# Antibody substitutions against a Providencia head-tail connector protein

The target was a head-tail connector protein from Providencia. Its site was a mostly helical surface with a hydrophobic centre and charged flanks.

Target sequence: MLSLELIKQQLRLEIDYVGEDDLLMLYSAAALRLIESHTRRVLVQESEANIDPELNLVFSGDVRLAALLIIGHWYANRESVVVGASGTQLPLGFDALLQPYVRYGI

Starting antibody Fv: VH: QVQLVQSGAEVKKPGASVKVSCKAFGYTFTDHYLHWVRQAPGQGLEWVGWINPDDDVANYAQKFQGRVTMTRDTSISTAYMELSRLRSDDTAVYYCAREEEIEDLIFTLAYWGQGTMVTVSS VL: DIQMTQSPSSVSASVGDRVTIACRASQSSSLGLNWYQQRPGKAPQLLIYAASKLQSGVPSRFSGSGSGTDFTLTINSLQPEDFATYYCQQYYGSRYTFGGGTKLEIK

Modelled complex:
């Protein structure tokens, strides 16, 4: 869903710098999971068949930007957070971008 | 202390459905995702999907989309997996497993049920 | 979904041997790569998480290494109780994938 190339561009890292690839992939996976938890929806690609408009969330547009924002936040704070930012404080843009997509109810 | 207890073995005919249960003990049921993993006889492990018991959101492996439904009943701390339109190659042991965030952002399947054998034969 | 390839599919070894099992992912891993041991007739048990960290209670003869797409599980000084099938597993986002398994047989 997110390429390392796009993540590195967001973070202003050289594309051929691979020293933190594992960390960036961890943040990428965590961002997708956080978006699913925050919206109460399951992320899908635009190309997937049988997309449920209530239960699914297409990974594009504002949702992609929200993922990049939280990755950038965690990366910028990686030394002040021993194990990474598991959702204790979210950037303001993250909530605003995702708010239209949050599924309410039980 | 954490324990997952599954329902008993099932024998089904092709085209039928099966519903396997997984009752949780020793922890707050809504605090952890529950995963379902199956294993055909002599074969490897195959991830089926998960359910978040807190909000009833489920996510399924692509292979099972359209045939599997995962639900739960929080009043009895029990998760369910239902598989429809059964085929002979659905014959497998079906496990439930609790997801653990063992370190921040790092997840494992640390606690497993005993497994439920589902046999699909004509 | 991400594909995982394990090799070899089976291996025979003697007590005291060193055994190495490989796991390859179809795309770069999130460091969420885990290793499980499954003894016959039993549910899997977690051995290693985050590629290289031992789960509590796992003997130090087990070790894991690797990053990106290539990972290994090593058993030093093989013991009779290590007869089992070993699975690698990773996740991306919330979606899990297991390797095909490696059956370790004691000669």
């Amino acid at each position: 869903m997110l390429s390392l190339e796009l993540i590195k561009q967001q973070l202003r890292l050289e594309i051929d710098y691979v020293g933190e690839d594992d960390l960036l992939m961890l943040y990428s996976a965590a961002a997708l999971r956080l978006i699913e938890s925050h919206t109460r929806r399951v992320l899908v690609q635009e190309s997937e068949a049988n997309i449920d408009p209530e239960l699914n969330l297409v990974f594009s547009g504002d949702v992609r930007l929200a993922a990049l924002l939280i990755i950038g936040h965690w990366y910028a704070n990686r030394e002040s957070v021993v194990v990474g930012a598991s959702g204790t404080q979210l950037p303001l843009g993250f909530d605003a971008l995702l708010q239209p997509y949050v599924r309410y109810g039980i | 202390q954490v324990q997952l207890v599954q329902s008993g073995a099932e024998v089904k005919k092709p085209g039928a459905s099966v519903k396997v249960s997984c009752k949780a003990f020793g922890y707050t049921f809504t605090d952890h995702y529950l995963h379902w993993v199956r294993q055909a006889p002599g074969q490897g492990l195959e991830w089926v999907g998960w359910i978040n018991p807190d909000d009833d959101v489920a996510n399924y492996a692509q292979k099972f989309q359209g045939r599997v439904t995962m639900t739960r009943d929080t009043s009895i701390s029990t998760a369910y997996m239902e598989l429809s339109r059964l085929r002979s190659d659905d014959t497998a042991v079906y496990y439930c497993a609790r997801e653990e965030e063992i370190e921040d952002l790092i997840f494992t399947l640390a606690y497993w049920g005993q497994g439920t054998m589902v046999t699909v034969s004509s | 979904d991400i594909q995982m390839t394990q090799s070899p599919s089976s291996v025979s070894a003697s007590v005291g041997d060193r055994v190495t099992i490989a796991c390859r992912a179809s795309q770069s891993s999130s460091l969420g790569l885990n290793w499980y041991q499954q003894r016959p007739g039993k549910a899997p048990q977690l051995l290693i998480y985050a590629a290289s960290k031992l789960q509590s209670g796992v003997p130090s003869r087990f070790s894991g290494s690797g990053s990106g797409t290539d990972f290994t599980l090593t058993i030093n000084s093989l013991q009779p109780e290590d007869f089992a099938t070993y699975y690698c597993q990773q996740y991306y986002g919330s979606r899990y994938t297991f390797g095909g398994g490696t059956k370790l047989e004691i000669k």

All structures and outcomes here were computed rather than measured, and real binding may differ. H: and L: mark the binder's heavy and light chains, each numbered sequentially; target residues have no prefix.

At the start, H:L105 rested on L26, Y27 and A30, while L:Y92 lay across M25, S28, A29 and L32. R33 formed a salt bridge with H:E99 and packed against H:Y33 and H:F107.

## Design 1: H:L105S and L:G93Y

Computed for H:L105S with L:G93Y: weaker binding than the starting design. No reliable pose emerged. Serine may have given up the hydrophobic contacts of H:L105 in CDR-H3, or tyrosine may have crowded CDR-L3 where glycine had grazed A29, L32 and R33.

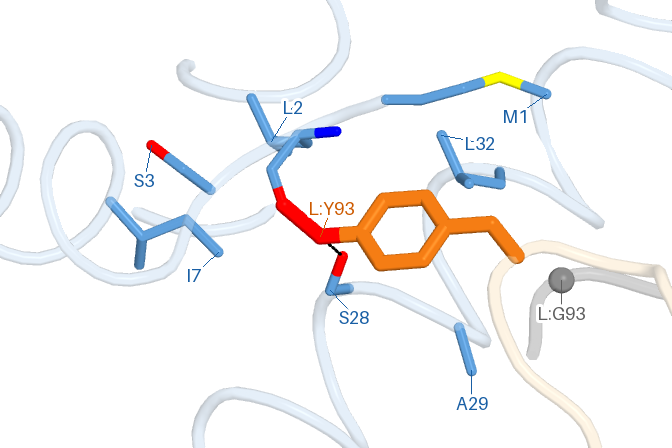
L:G93Y near S28, A29 and L32, with the old side chain gray, the new one orange and target residues blue. These views use one predicted model apiece and draw its polar contacts as dashes; the discussion ignores those that don't recur across predictions.

## Design 2: H:L105I and L:Y92A

H:L105I with L:Y92A: a worse predicted binder than the start. Its placement was uncertain. Alanine removed the ring covering M25, A29 and L32 and the hydroxyl bonded to S28, a plausible cost, though isoleucine's different branching could have contributed.

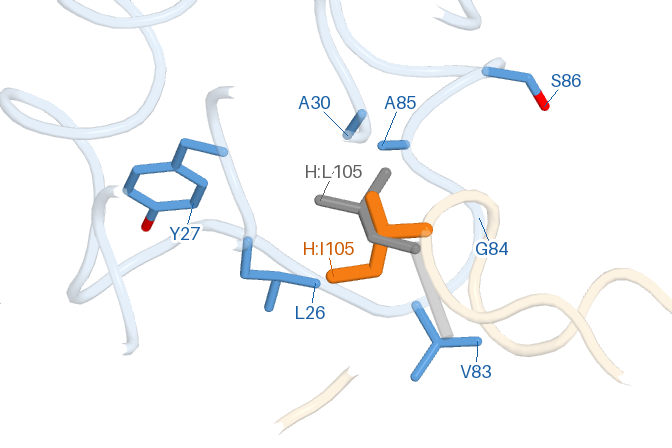
H:L105I near target L26, Y27 and A30.

## Design 3: H:Y33E, H:E103G and H:D104E

Together, H:Y33E, H:E103G and H:D104E weakened modelled binding relative to the start, leaving no dependable pose. H:E103 had lacked steady contacts, and H:D104 had touched V83. In CDR-H1, glutamate's charge may have been a poor replacement for tyrosine's ring against R33.

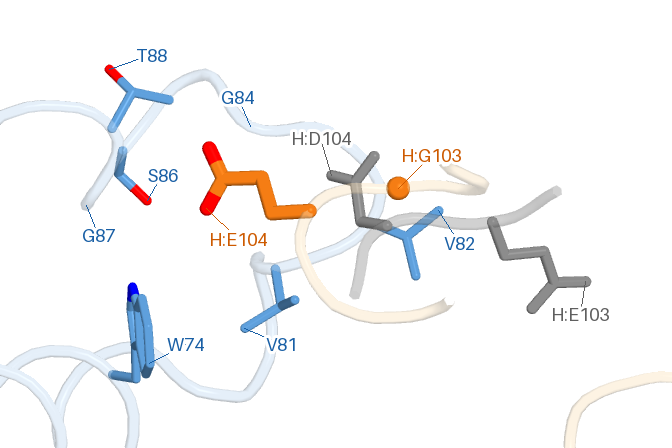
H:D104E and H:E103G near target W74, V81 and G84.

## Design 4: H:V57I and L:G32L

The takeaway for H:V57I with L:G32L: predicted binding improved greatly. In CDR-H2, isoleucine kept valine's contact with R40 and also reached R103. In CDR-L1, leucine packed against L26 and A29, where glycine had made no lasting contact. L:S29 gained M25, while H:D104 lost V83.

Covering more hydrophobic surface probably helped, although neither substitution was tested alone. Both were carried forward in the best design so far.

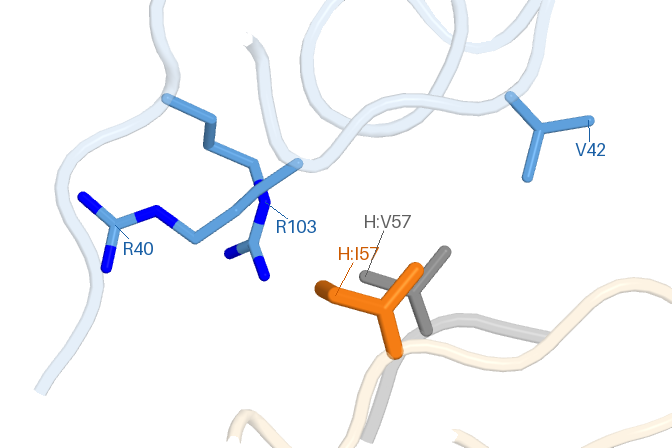
H:V57I beside target R40, V42 and R103.

## Design 5: H:D104M and L:Y92L

Note: H:D104M with L:Y92L was expected to weaken the complex relative to design 4. Methionine settled against V81 and V83, where aspartate had only brushed the target. However, leucine merely grazed M25, losing tyrosine's broad packing and its hydrogen bond to S28. That loss apparently outweighed the gain.

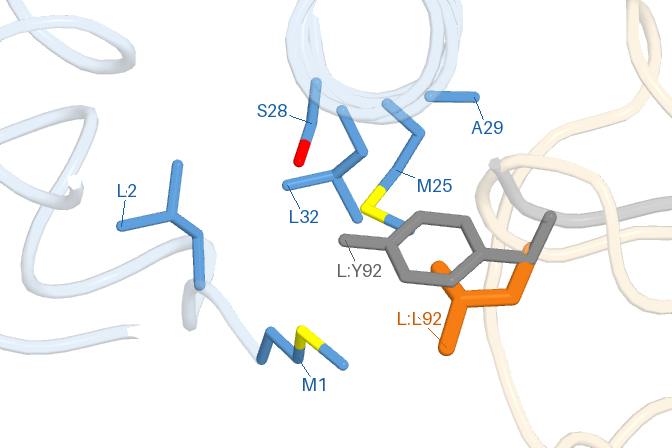
L:Y92L near target M25, S28, A29 and L32.

## Design 6: H:D104M, H:L105I and L:Y92S

The H:D104M, H:L105I and L:Y92S substitutions sharply reduced predicted affinity against design 4. Methionine skimmed A85 and S86, and isoleucine retained L26, Y27 and A30 while trading W74 for V81. Serine kept none of tyrosine's contacts, making the missing ring the likeliest cause.

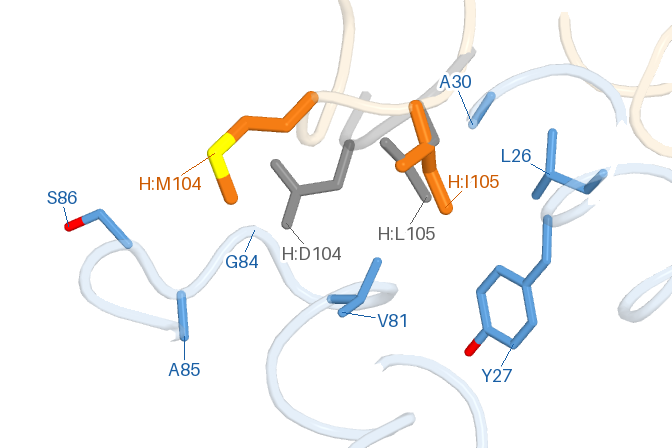
H:L105I and H:D104M near target L26, Y27, V81 and A85.

## Design 7: H:L105R, H:F107S and L:L32V

Computed for H:L105R, H:F107S and L:L32V: much weaker binding than design 4. The pose was unresolved. Arginine brought charge to a hydrophobic contact, serine removed a ring from beside R33, and valine shortened the reach toward L26 and A29. Any of these could have hurt.

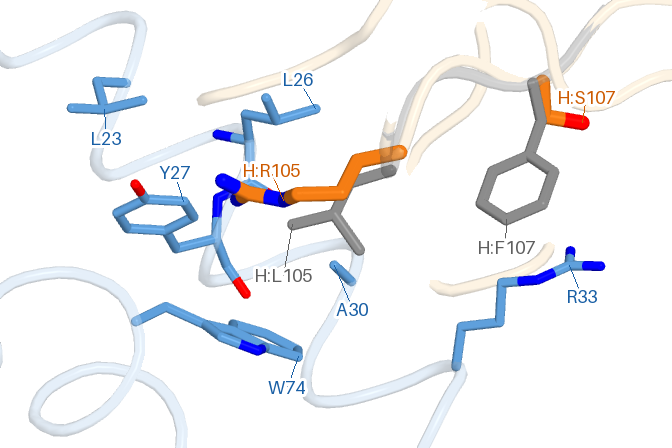
H:L105R and H:F107S laid onto the earlier pose, near target L26, Y27 and R33.

## Design 8: H:D55A, H:I57H and H:D104T

H:D55A, H:I57H and H:D104T: a better predicted binder than design 4. Histidine gave up isoleucine's contact with R103 but packed against E36, R40 and R41 and hydrogen-bonded to the R41 backbone. Alanine still touched R40, and threonine, like aspartate, remained peripheral.

Histidine's polar ring plausibly suited this charged flank, though its effect was not isolated. All three substitutions were kept in the new best design so far.

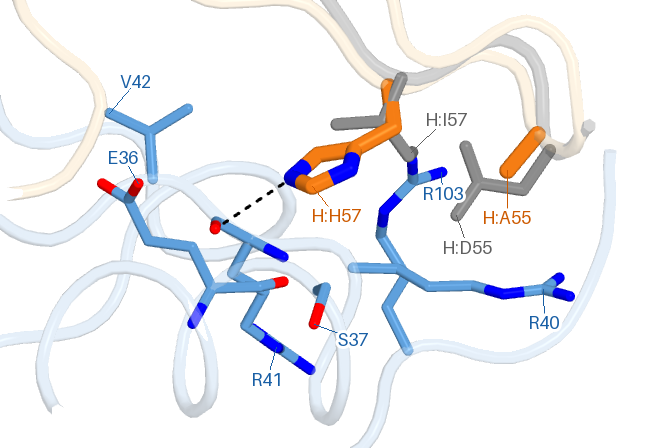
H:I57H and H:D55A beside target E36, R40 and R41.

## Design 9: H:E101T and L:S30H

H:E101T with L:S30H greatly weakened modelled binding relative to design 8. Histidine exchanged serine's hydrogen bond to D22 for contact with M25, while neither side chain at H:101 in CDR-H3 steadily touched the target. The binder shifted: H:Y33 gained a hydrogen bond to S37, but H:L105 lost A30 and W74, and L:L32 lost A29. The loosened hydrophobic centre probably mattered most.

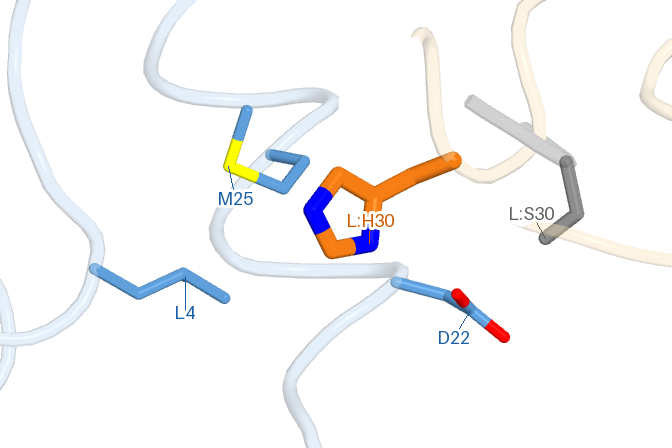
L:S30H near target D22 and M25, with the old binder laid onto the new pose.

## Design 10: H:D56Q, L:S28R and L:L32F

The takeaway for H:D56Q, L:S28R and L:L32F: predicted binding deteriorated markedly from design 8. Glutamine preserved the backbone hydrogen bond to R103, arginine turned a glancing contact with D22 into a salt bridge, and phenylalanine kept leucine's partners. Elsewhere, H:I106 lost its packing against L26, as did L:Y92 against S28. The bulkier ring may have displaced them, but the contacts did not fully explain so large a drop.

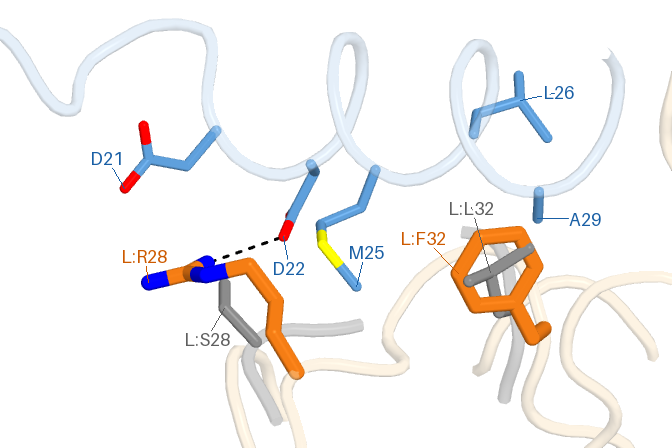
L:L32F and L:S28R near target D21, D22, L26 and A29.

## Design 11: H:N59E and L:G93K

Note: H:N59E with L:G93K was expected to leave the complex far weaker than design 8. The binder could not be placed reliably. H:N59 had rested on V42, and L:G93 had sat near A29, L32 and R33. Charge beside valine, or a long cation near R33, may have been unfavourable.

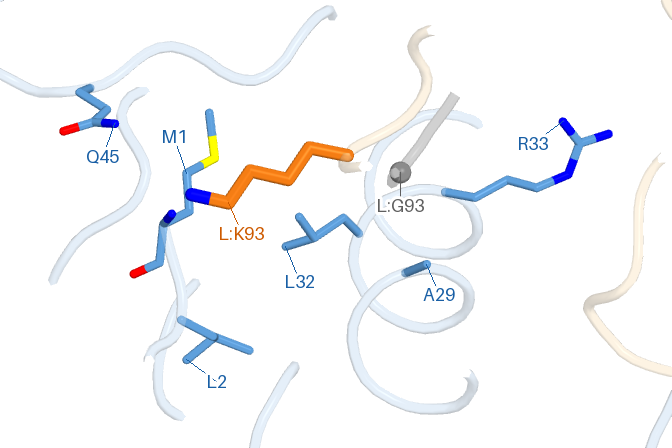
L:G93K laid onto the earlier pose, near target A29, L32 and R33.

## Design 12: H:E101T and L:L31F

The H:E101T and L:L31F substitutions strongly reduced computed affinity against design 8. Phenylalanine retained D22 and L26, and threonine grazed G84. The pose moved, however, separating H:L105 from A30, H:I106 from L26 and L:L32 from A29. Design 9 had also shifted with H:E101T, suggesting that the glutamate supported the shape of CDR-H3.

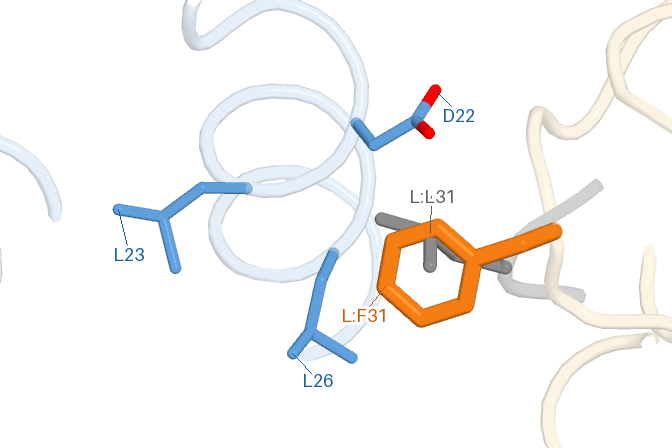
L:L31F near target D22, L23 and L26, with the old binder laid onto the new pose.

## Design 13: H:A55N, H:A58T and L:L32F

Computed for H:A55N, H:A58T and L:L32F: far weaker binding than design 8. No trustworthy pose was found. H:A55 had contacted R40, and H:A58 had brushed V42. As in design 10, phenylalanine may have been too large against M25, L26 and A29, though it was never tested alone.

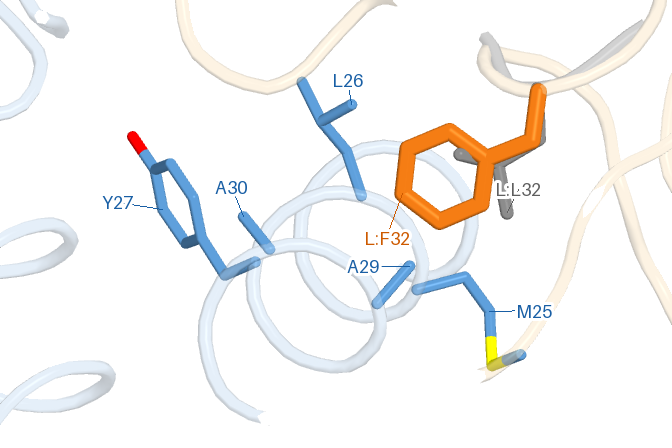
L:L32F laid onto the earlier pose, near target M25, L26 and A29.

## Design 14: H:A58T, H:T104E and L:Y92F

H:A58T, H:T104E and L:Y92F: essentially no change in predicted binding, so design 8 was retained. Both heavy-chain positions stayed marginal to the interface. Phenylalanine lost the hydrogen bond to S28 but preserved tyrosine's packing, suggesting that the ring mattered more than the hydroxyl.

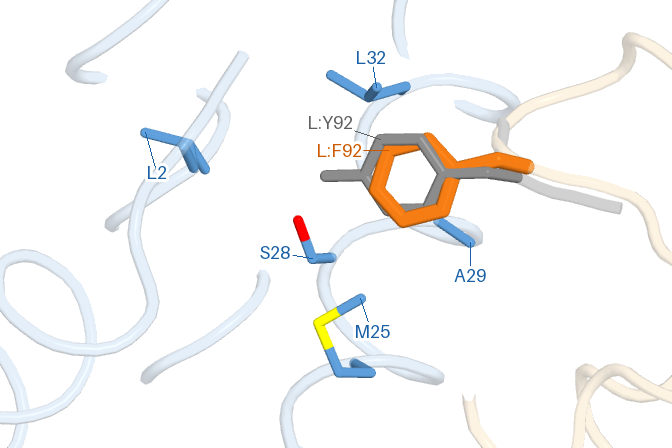
L:Y92F beside target M25, S28, A29 and L32.

## Design 15: H:T104F, L:Q27W and L:S30R

H:T104F, L:Q27W and L:S30R severely weakened modelled binding relative to design 8, and the pose became uncertain. H:T104 had only skimmed L26 and G84, and L:Q27 had grazed M25. Large rings may not have fitted there, or arginine may have disrupted the hydrogen bond serine made to D22.

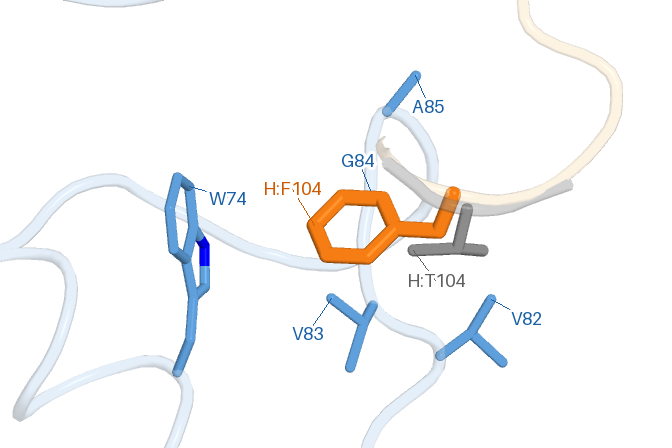
H:T104F laid onto the earlier pose, near target W74, V83 and G84.

## Design 16: H:D56N and L:L31Y

The takeaway for H:D56N with L:L31Y: predicted binding held about steady against design 8, and neither was kept. Tyrosine added L23 to leucine's contacts with D22 and L26. This perhaps offset the loss of the backbone hydrogen bond from H:56 to R103 and of H:I106 packing against L26. Tolerance of a ring here further implicated H:E101T in design 12.

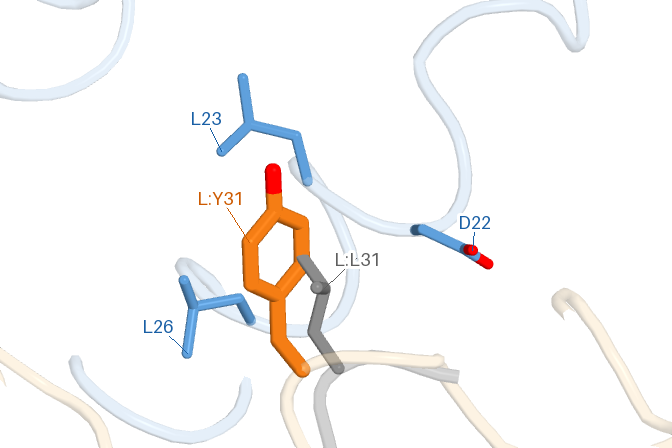
L:L31Y beside target D22, L23 and L26.

## The resulting design

Design 8 was the best overall, with a confidently modelled interface and far better predicted binding than the start. It carried H:D55A, H:V57H, H:D104T and L:G32L.

Final sequence: VH: QVQLVQSGAEVKKPGASVKVSCKAFGYTFTDHYLHWVRQAPGQGLEWVGWINPDADHANYAQKFQGRVTMTRDTSISTAYMELSRLRSDDTAVYYCAREEEIETLIFTLAYWGQGTMVTVSS VL: DIQMTQSPSSVSASVGDRVTIACRASQSSSLLLNWYQQRPGKAPQLLIYAASKLQSGVPSRFSGSGSGTDFTLTINSLQPEDFATYYCQQYYGSRYTFGGGTKLEIK

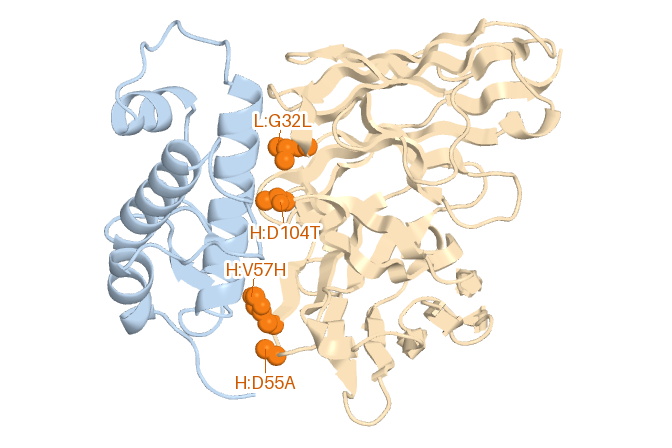
The final complex, with the target pale blue, the binder pale orange and side chains that differ from the start as orange spheres.

## What this target wants from a binder

The predictions favoured hydrophobic cover over the helix from M25 to L32: leucine at H:105 and L:32, and tyrosine or phenylalanine at L:92. Around that centre, they favoured histidine at H:57 for the R41 backbone, serines at L:30 and L:94 for D22 and E36, and H:E99 with the rings of H:Y33 and H:F107 for R33.

Designs fared worse when they lost the L:92 ring, replaced either central leucine, enlarged L:G93 or L:S30, or carried H:E101T. Because substitutions always came in groups, these remain inferences. Overall, the predictions favoured preserving the central packing over adding contacts at the rim.